Substitutions in a minibinder against an S26 peptidase domain

This site on a Peptidase S26 domain-containing protein from Actinomycetota posed a mixed chemical problem: its strands presented backbone groups needing hydrogen-bond partners, alongside nonpolar side chains and loops bearing both positive and negative charges. Variants of a 92-residue minibinder were compared against it, each made from the best design so far, termed the parent sequence. All structures and changes in binding were computed predictions, not laboratory measurements.

Target sequence: MSLFGIFGRVIVEGTSMQPTYNPLDWLLVHYGFFGKKYLFLRLGDVVVIEREKQPGVFYIKRIAEIALDTNGKKSYYVRSDNEAGTDSRTWGYLDESEIVANVIGRIKRN

Starting binder sequence: SDDADAFLNPSPAEYERTRQEAIQRIRKKQTAYARKELEAAKKVGGAALKKAEAELEKAKNVTDDDYEVFPMPRAKTPEQLLALLEAFLENN

Predicted starting complex, target first:
Amino acid sequence: MSLFGIFGRVIVEGTSMQPTYNPLDWLLVHYGFFGKKYLFLRLGDVVVIEREKQPGVFYIKRIAEIALDTNGKKSYYVRSDNEAGTDSRTWGYLDESEIVANVIGRIKRN
Amino acid sequence: SDDADAFLNPSPAEYERTRQEAIQRIRKKQTAYARKELEAAKKVGGAALKKAEAELEKAKNVTDDDYEVFPMPRAKTPEQLLALLEAFLENN
Repeated sequence: MSLFGIFGRVIVEGTSMQPTYNPLDWLLVHYGFFGKKYLFLRLGDVVVIEREKQPGVFYIKRIAEIALDTNGKKSYYVRSDNEAGTDSRTWGYLDESEIVANVIGRIKRN
Repeated sequence: SDDADAFLNPSPAEYERTRQEAIQRIRKKQTAYARKELEAAKKVGGAALKKAEAELEKAKNVTDDDYEVFPMPRAKTPEQLLALLEAFLENN
């Protein structure tokens, strides 16, 4: 098992997290491993999302609520920082498997 | 190192290639998902079937216009990881 491959970067392309993150910002992200064992998510964390209905498509949103689903598993209500963005107001709560990373912060771009 | 520098600063051509590979992977994954949904919709028929057929065609024609973030390759070496962390610390 490798400890590498659990950090990476994403490039922001949309405006839904303005004013926090802008298009072309590079963000350091943490993916976790062992079934996301080291991916501890708290209210207010910014996270990378891959929706089950849109495999391979990634979003960035902020956790606004953490709830339990009908099976006792955590589910997440997420919001764009930009009011105009699409988020849980449309999608409803996300399954924990749809949270793929948390955002650490912006990195310096050369 | 040269590896860490290339990782952190891909050429425009390398960036574009990585982007096109990601789009192809997305198209493949969404097409597979849409085909599974189409098989279920065949059992129902009618409007559900028409909707599933439209979603399959849409998946085949996915572009990058619908995405909020683009994941770059993950750090795979200690040098690449260090480069990411240094870039973070320099900005913060």

1. The first step combined N9Y and A87Q. Binder loop residue Asn9 had rested against target Asn110, while Ala87 in helix 4 had touched target Ile107 and shared a backbone hydrogen bond with Lys108. Predicted affinity fell sharply, and the parent sequence was kept. The variant could not be placed reliably. Crowding by either larger side chain was possible, but their effects could not be separated.

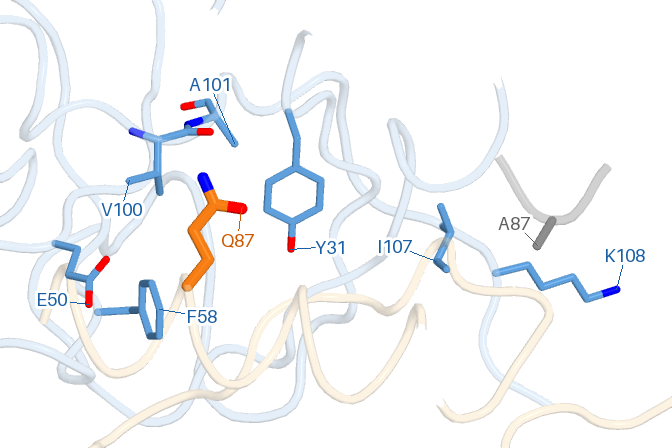
A87Q laid onto the parent pose, with the old side chain gray, the new one orange, and target residues, including Ile107 and Lys108, blue. Each close-up shows one of several predicted models, with close polar atoms joined by dashes; the description keeps to bonds found in a majority of the models.

2. Y33R and F88A replaced two binder aromatics. Tyr33 in helix 2 had lain against target Lys53 and Pro55, and Phe88 in helix 4 against target Leu28, Ile104, Gly105 and Ile107. A large fall in predicted affinity ruled the pair out. No dependable pose emerged. Alanine probably left the nonpolar patch uncovered, although Y33R may also have contributed.

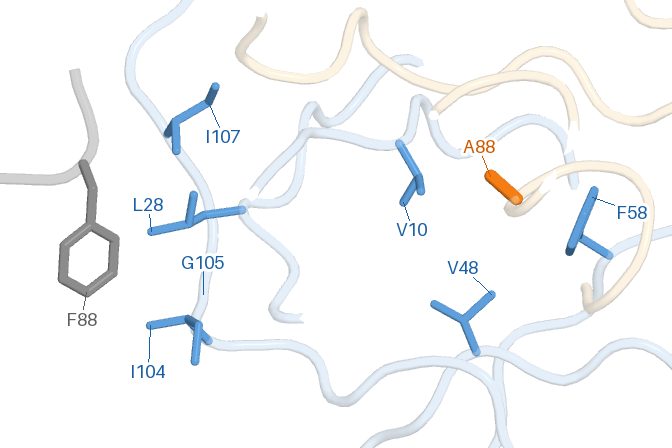
F88A superimposed on the parent pose, with target Leu28, Ile104, Gly105 and Ile107.

3. Q30R was paired with F70V. Binder Gln30 in helix 2 had contacted target Pro55, while Phe70 in strand 1 had paired its backbone with target Ile11 and touched Glu13. Predicted affinity held about level, and neither substitution was retained. Arg30 met target Val57, and Val70 preserved both contacts, although binder Val69 left target Tyr59. Backbone pairing at position 70 apparently did not require a ring.

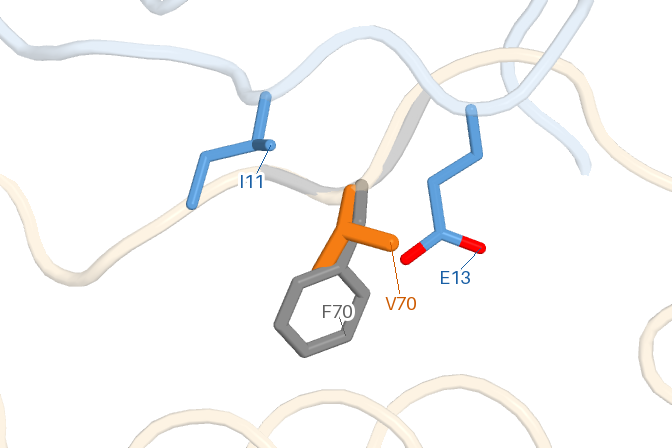
F70V beside target Ile11 and Glu13.

4. M72R and A75Q altered the binder loop following strand 1. Met72 had bonded to the backbone of target Arg9 and lain against Arg9 and Ile11; Ala75 had made backbone hydrogen bonds with target Gly5 and Phe7. With predicted affinity essentially unchanged, the parent sequence stood. Arg72 kept the methionine's contacts despite the like charge of target Arg9, and Gln75 bonded only to the target Phe7 backbone, suggesting a fairly tolerant loop.

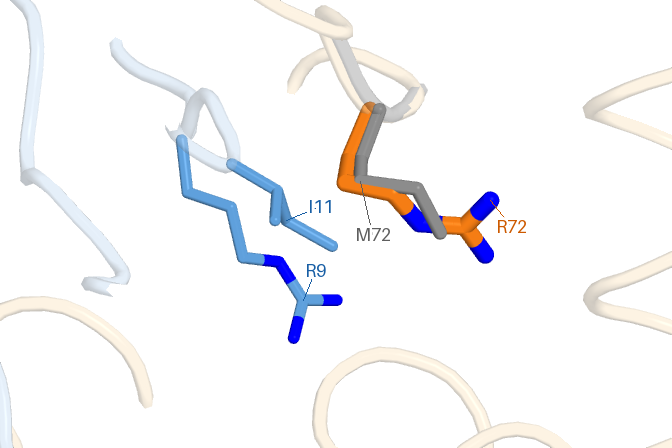
M72R with target Arg9 and Ile11.

5. F7Y and L8V changed binder helix 1, where the backbones of Phe7 and Leu8 had hydrogen-bonded to target Arg9. Predicted affinity fell steeply, and both were discarded. The variant had no trustworthy placement, and the earlier backbone contacts did not explain the loss. Valine, which branches near the backbone, might have disturbed the helix, but this step isolated neither substitution.

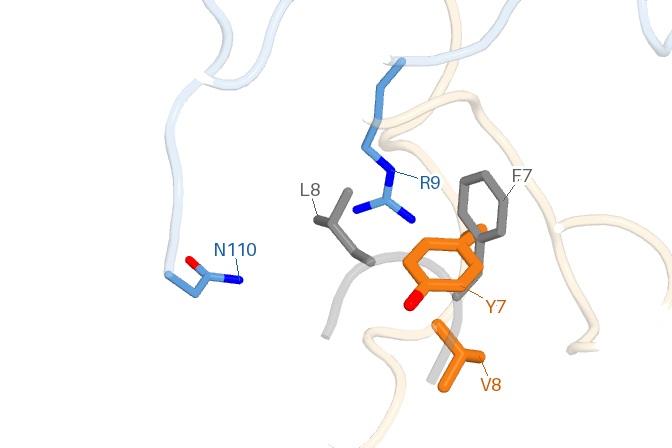
F7Y and L8V overlaid on the parent pose, near target Arg9 and Asn110.

6. E68W and V69Y lay where a binder loop entered strand 1. Glu68 had hydrogen-bonded to target Glu13, Gly14, Ser16 and Ile60, touched Tyr59 and formed a salt bridge with Lys61. Val69 had nestled among target Val10, Val12, Phe58, Tyr59 and Ile60, bonding to the Phe58 backbone. The pair was rejected after a large fall in predicted affinity. Its binding geometry was unresolved; one or both bulky rings probably overfilled this closely fitted region.

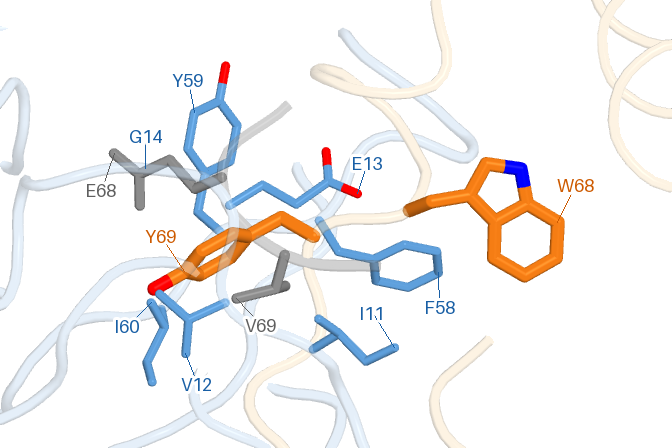
E68W and V69Y laid onto the parent pose, among target Ile11 to Gly14 and Phe58 to Ile60.

7. L84H stood alone in binder helix 4, where leucine had sat against target Gly8, Arg9 and Leu28. Predicted affinity fell far below that of the parent sequence, which was retained. No reliable complex was obtained. The polar, rigid imidazole was probably a poor replacement for an aliphatic side chain in this packing.

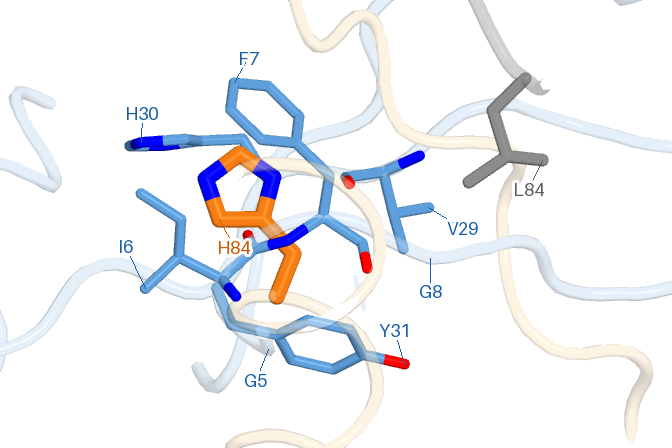
L84H superimposed on the parent pose, with target Gly5 to Gly8 and Val29 to Tyr31.

8. N92Q lengthened the binder's terminal residue, which had hydrogen-bonded to the backbone of target Arg106. Predicted affinity scarcely moved, so asparagine stayed. Gln92 only grazed that arginine, while binder Leu84 gained contact with target Phe7. The terminal hydrogen bond seemed dispensable.

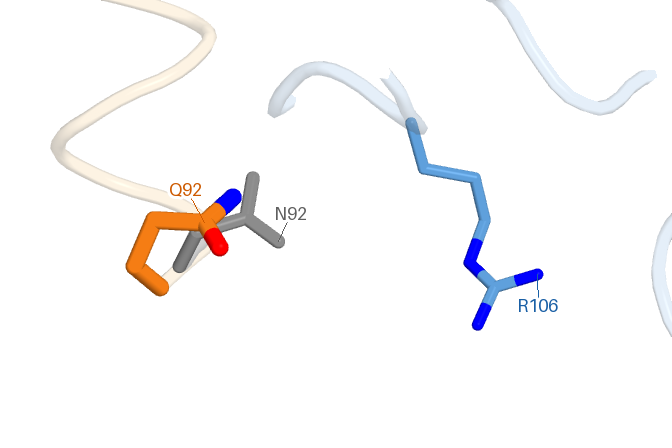
N92Q next to target Arg106.

9. Y15V shortened a side chain in binder helix 2 that had leaned on target Ile11. Predicted affinity rose greatly, and the variant became the parent sequence. Binder Val15 and Pro10 both met target Trp26. Binder Val69 gained target Ile11 and lost Tyr59, while binder Leu81 left target Phe4. The compact nonpolar valine may have let this part of the binder settle against the tryptophan ring.

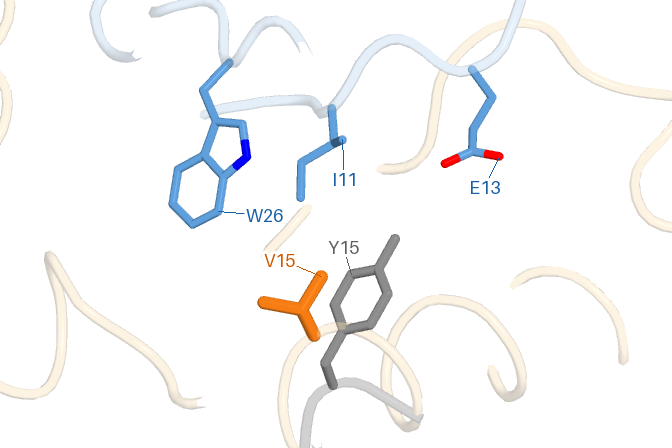
Y15V with target Ile11, Glu13 and Trp26.

10. E68N removed the charge from the binder loop residue that had formed a salt bridge with target Lys61 amid a network of hydrogen bonds. Predicted affinity fell, and glutamate was kept. Asn68 maintained the bonds to target Glu13, Gly14, Ser16, Phe58 and Ile60 but lacked the bridge, suggesting that the charge mattered. Other losses may have contributed: binder Arg19 no longer paired with target Glu13, nor binder Ala75 with target Gly5.

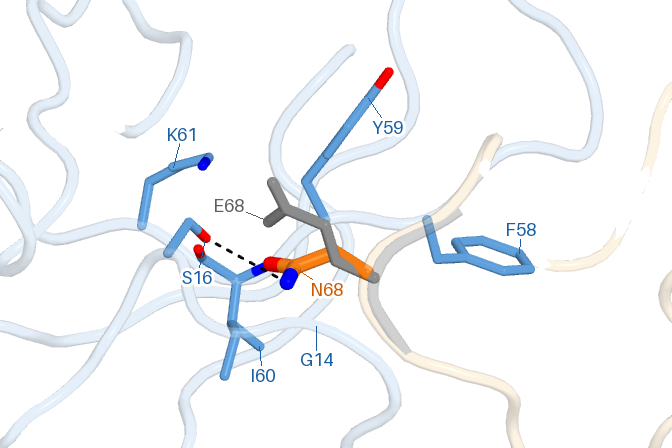
E68N among target Gly14, Ser16 and Phe58 to Lys61.

11. A22F was combined with A75P. Binder Ala22 in helix 2 had made no persistent target contact, whereas loop residue Ala75 had bonded to the backbones of target Gly5 and Phe7. Predicted affinity rose, and both substitutions entered the parent sequence. Phe22 reached target Phe58, and Pro75 traded the hydrogen bonds for contact with target Phe4. Binder Val69, Leu81 and Leu85 gained target Val48, Phe4 and Leu28, respectively. Broader nonpolar packing was the likely cause, though neither substitution could be credited alone.

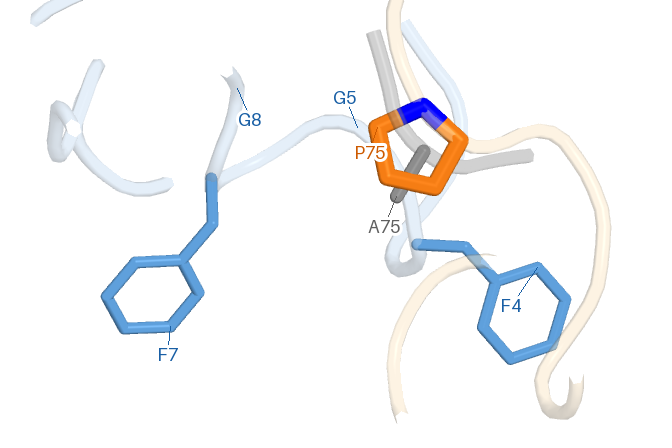
A75P alongside target Phe4, Gly5, Phe7 and Gly8.

12. F7Y recurred, now with T77Y. Binder Phe7 in helix 1 had both touched and hydrogen-bonded to target Arg9, and loop residue Thr77 had brushed target Phe4. Predicted affinity stayed much the same, and neither was adopted. Both tyrosines reproduced those contacts, although binder Arg19 and Tyr67 lost their polar links to target Glu13. This tolerance pointed toward L8V as the liability in step 5, albeit in a different parent sequence.

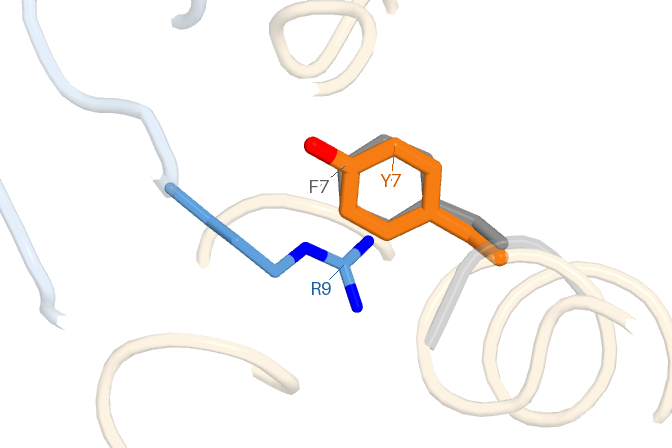
F7Y beside target Arg9.

13. N9E and R74P changed two binder loops. Asn9 had touched target Asn110, while Arg74 had lain against target Gly5 and Tyr31 and bonded to the Gly5 backbone. No appreciable shift in predicted affinity followed, leaving the parent sequence in place. Glu9 merely skimmed target Asn110, as Pro74 did target Gly5 and Phe7. Binder Met72 gained target Trp26, and binder Leu8 lost its bond to target Arg9. The lost contacts were presumably minor or compensated.

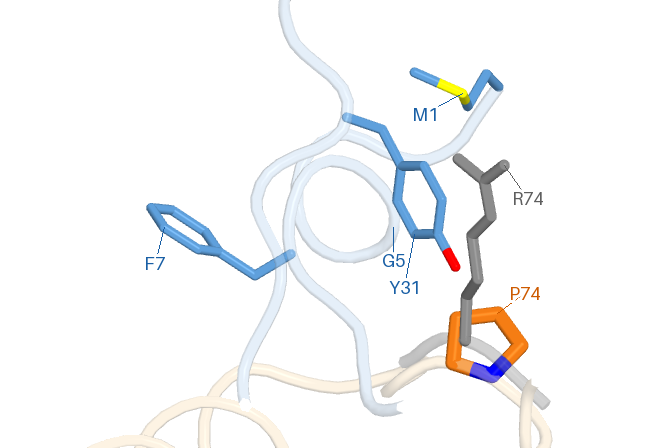
R74P with target Met1, Gly5, Phe7 and Tyr31.

14. Y67K accompanied P71Y. Binder loop residue Tyr67 had touched and hydrogen-bonded to target Glu13, and Pro71 in strand 1 had rested on target Phe58. Predicted affinity fell, and the pair was dropped. Lys67 formed a salt bridge with target Glu13 and Tyr71 still met Phe58, but binder Asn9 and Val69 lost target Asn110 and Val48, respectively. Either substitution might have shifted the strand's seating.

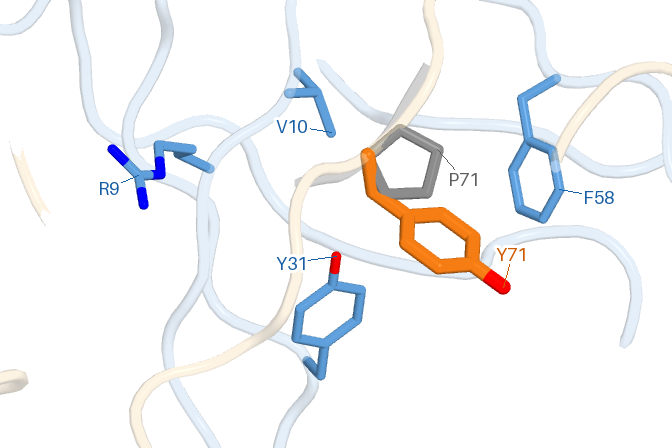
P71Y near target Arg9, Val10, Tyr31 and Phe58.

15. K76E and N91E added two acidic groups to the binder. Loop residue Lys76 had grazed target Phe4, while Asn91 in helix 4 had bonded to the target Arg106 backbone and contacted Ile107 and Lys108. Predicted affinity remained comparable, and neither was carried forward. Glu76 lightly touched target Ser2 and Phe4. Glu91 lay along target Arg106 to Lys108 without the hydrogen bond, and binder Asn9 and Phe88 lost target Asn110 and Ile107, respectively. Neither glutamate formed a salt bridge, perhaps explaining the lack of benefit.

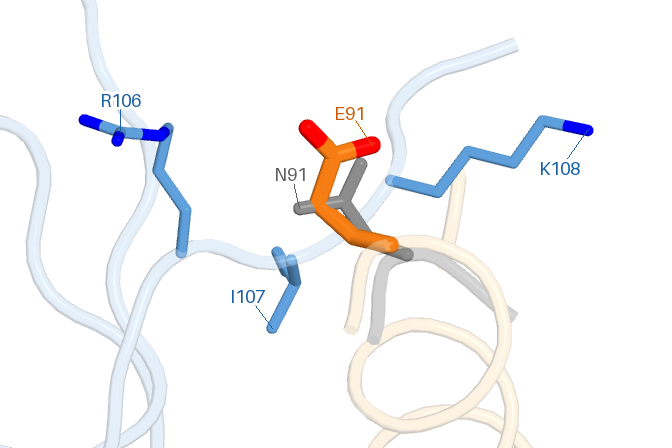
N91E with target Arg106, Ile107 and Lys108.

16. A40K changed a position in binder helix 2 that had no lasting contact with the target. Predicted affinity was about the same, and alanine remained. Lys40 likewise found no partner, probably because it lay too far from the interface.

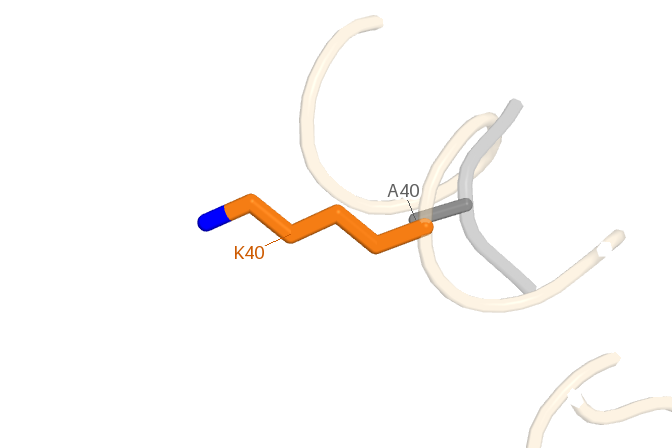
A40K, with no target residue close enough to be drawn.

The best design overall came from step 11 and carried Y15V, A22F and A75P. Its interface was modelled with confidence, and its predicted affinity was far above that of the starting binder.

Final binder sequence: SDDADAFLNPSPAEVERTRQEFIQRIRKKQTAYARKELEAAKKVGGAALKKAEAELEKAKNVTDDDYEVFPMPRPKTPEQLLALLEAFLENN

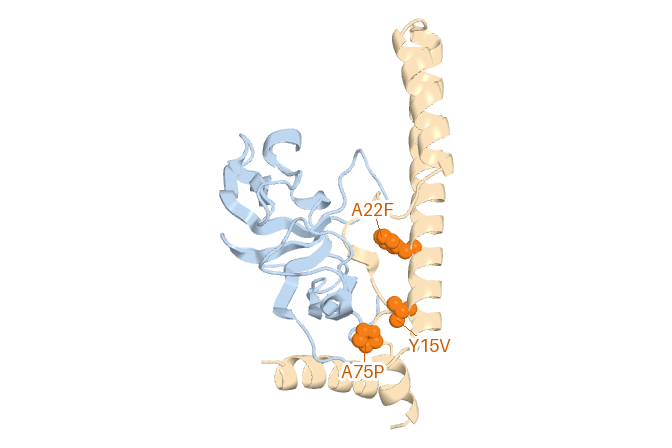
The whole final complex, with the target pale blue, the binder pale orange and the side chains that differ from the start as orange spheres.

The predictions favored a binder whose residues 68 to 72 paired with the target backbone, with an acidic side chain at 68 facing target Lys61 and a compact nonpolar one at 69. On helix 4, they favored aliphatic Leu84 and probably aromatic Phe88 around target Leu28. A small hydrophobic residue at binder position 15 suited target Trp26, while Phe22 and Pro75, assessed only together, extended the packing to target Phe58 and Phe4. Binder positions 30, 40, 70, 72, 74, 76, 77, 91 and 92 tolerated the replacements tried without benefit. The predictions argued against histidine at 84 and neutral asparagine at 68. Less certainly, because the evidence came from paired substitutions, they disfavored bulky rings at 68, 69 and 71, valine at 8, tyrosine at 9, arginine at 33, lysine at 67, glutamine at 87 and removal of the ring at 88.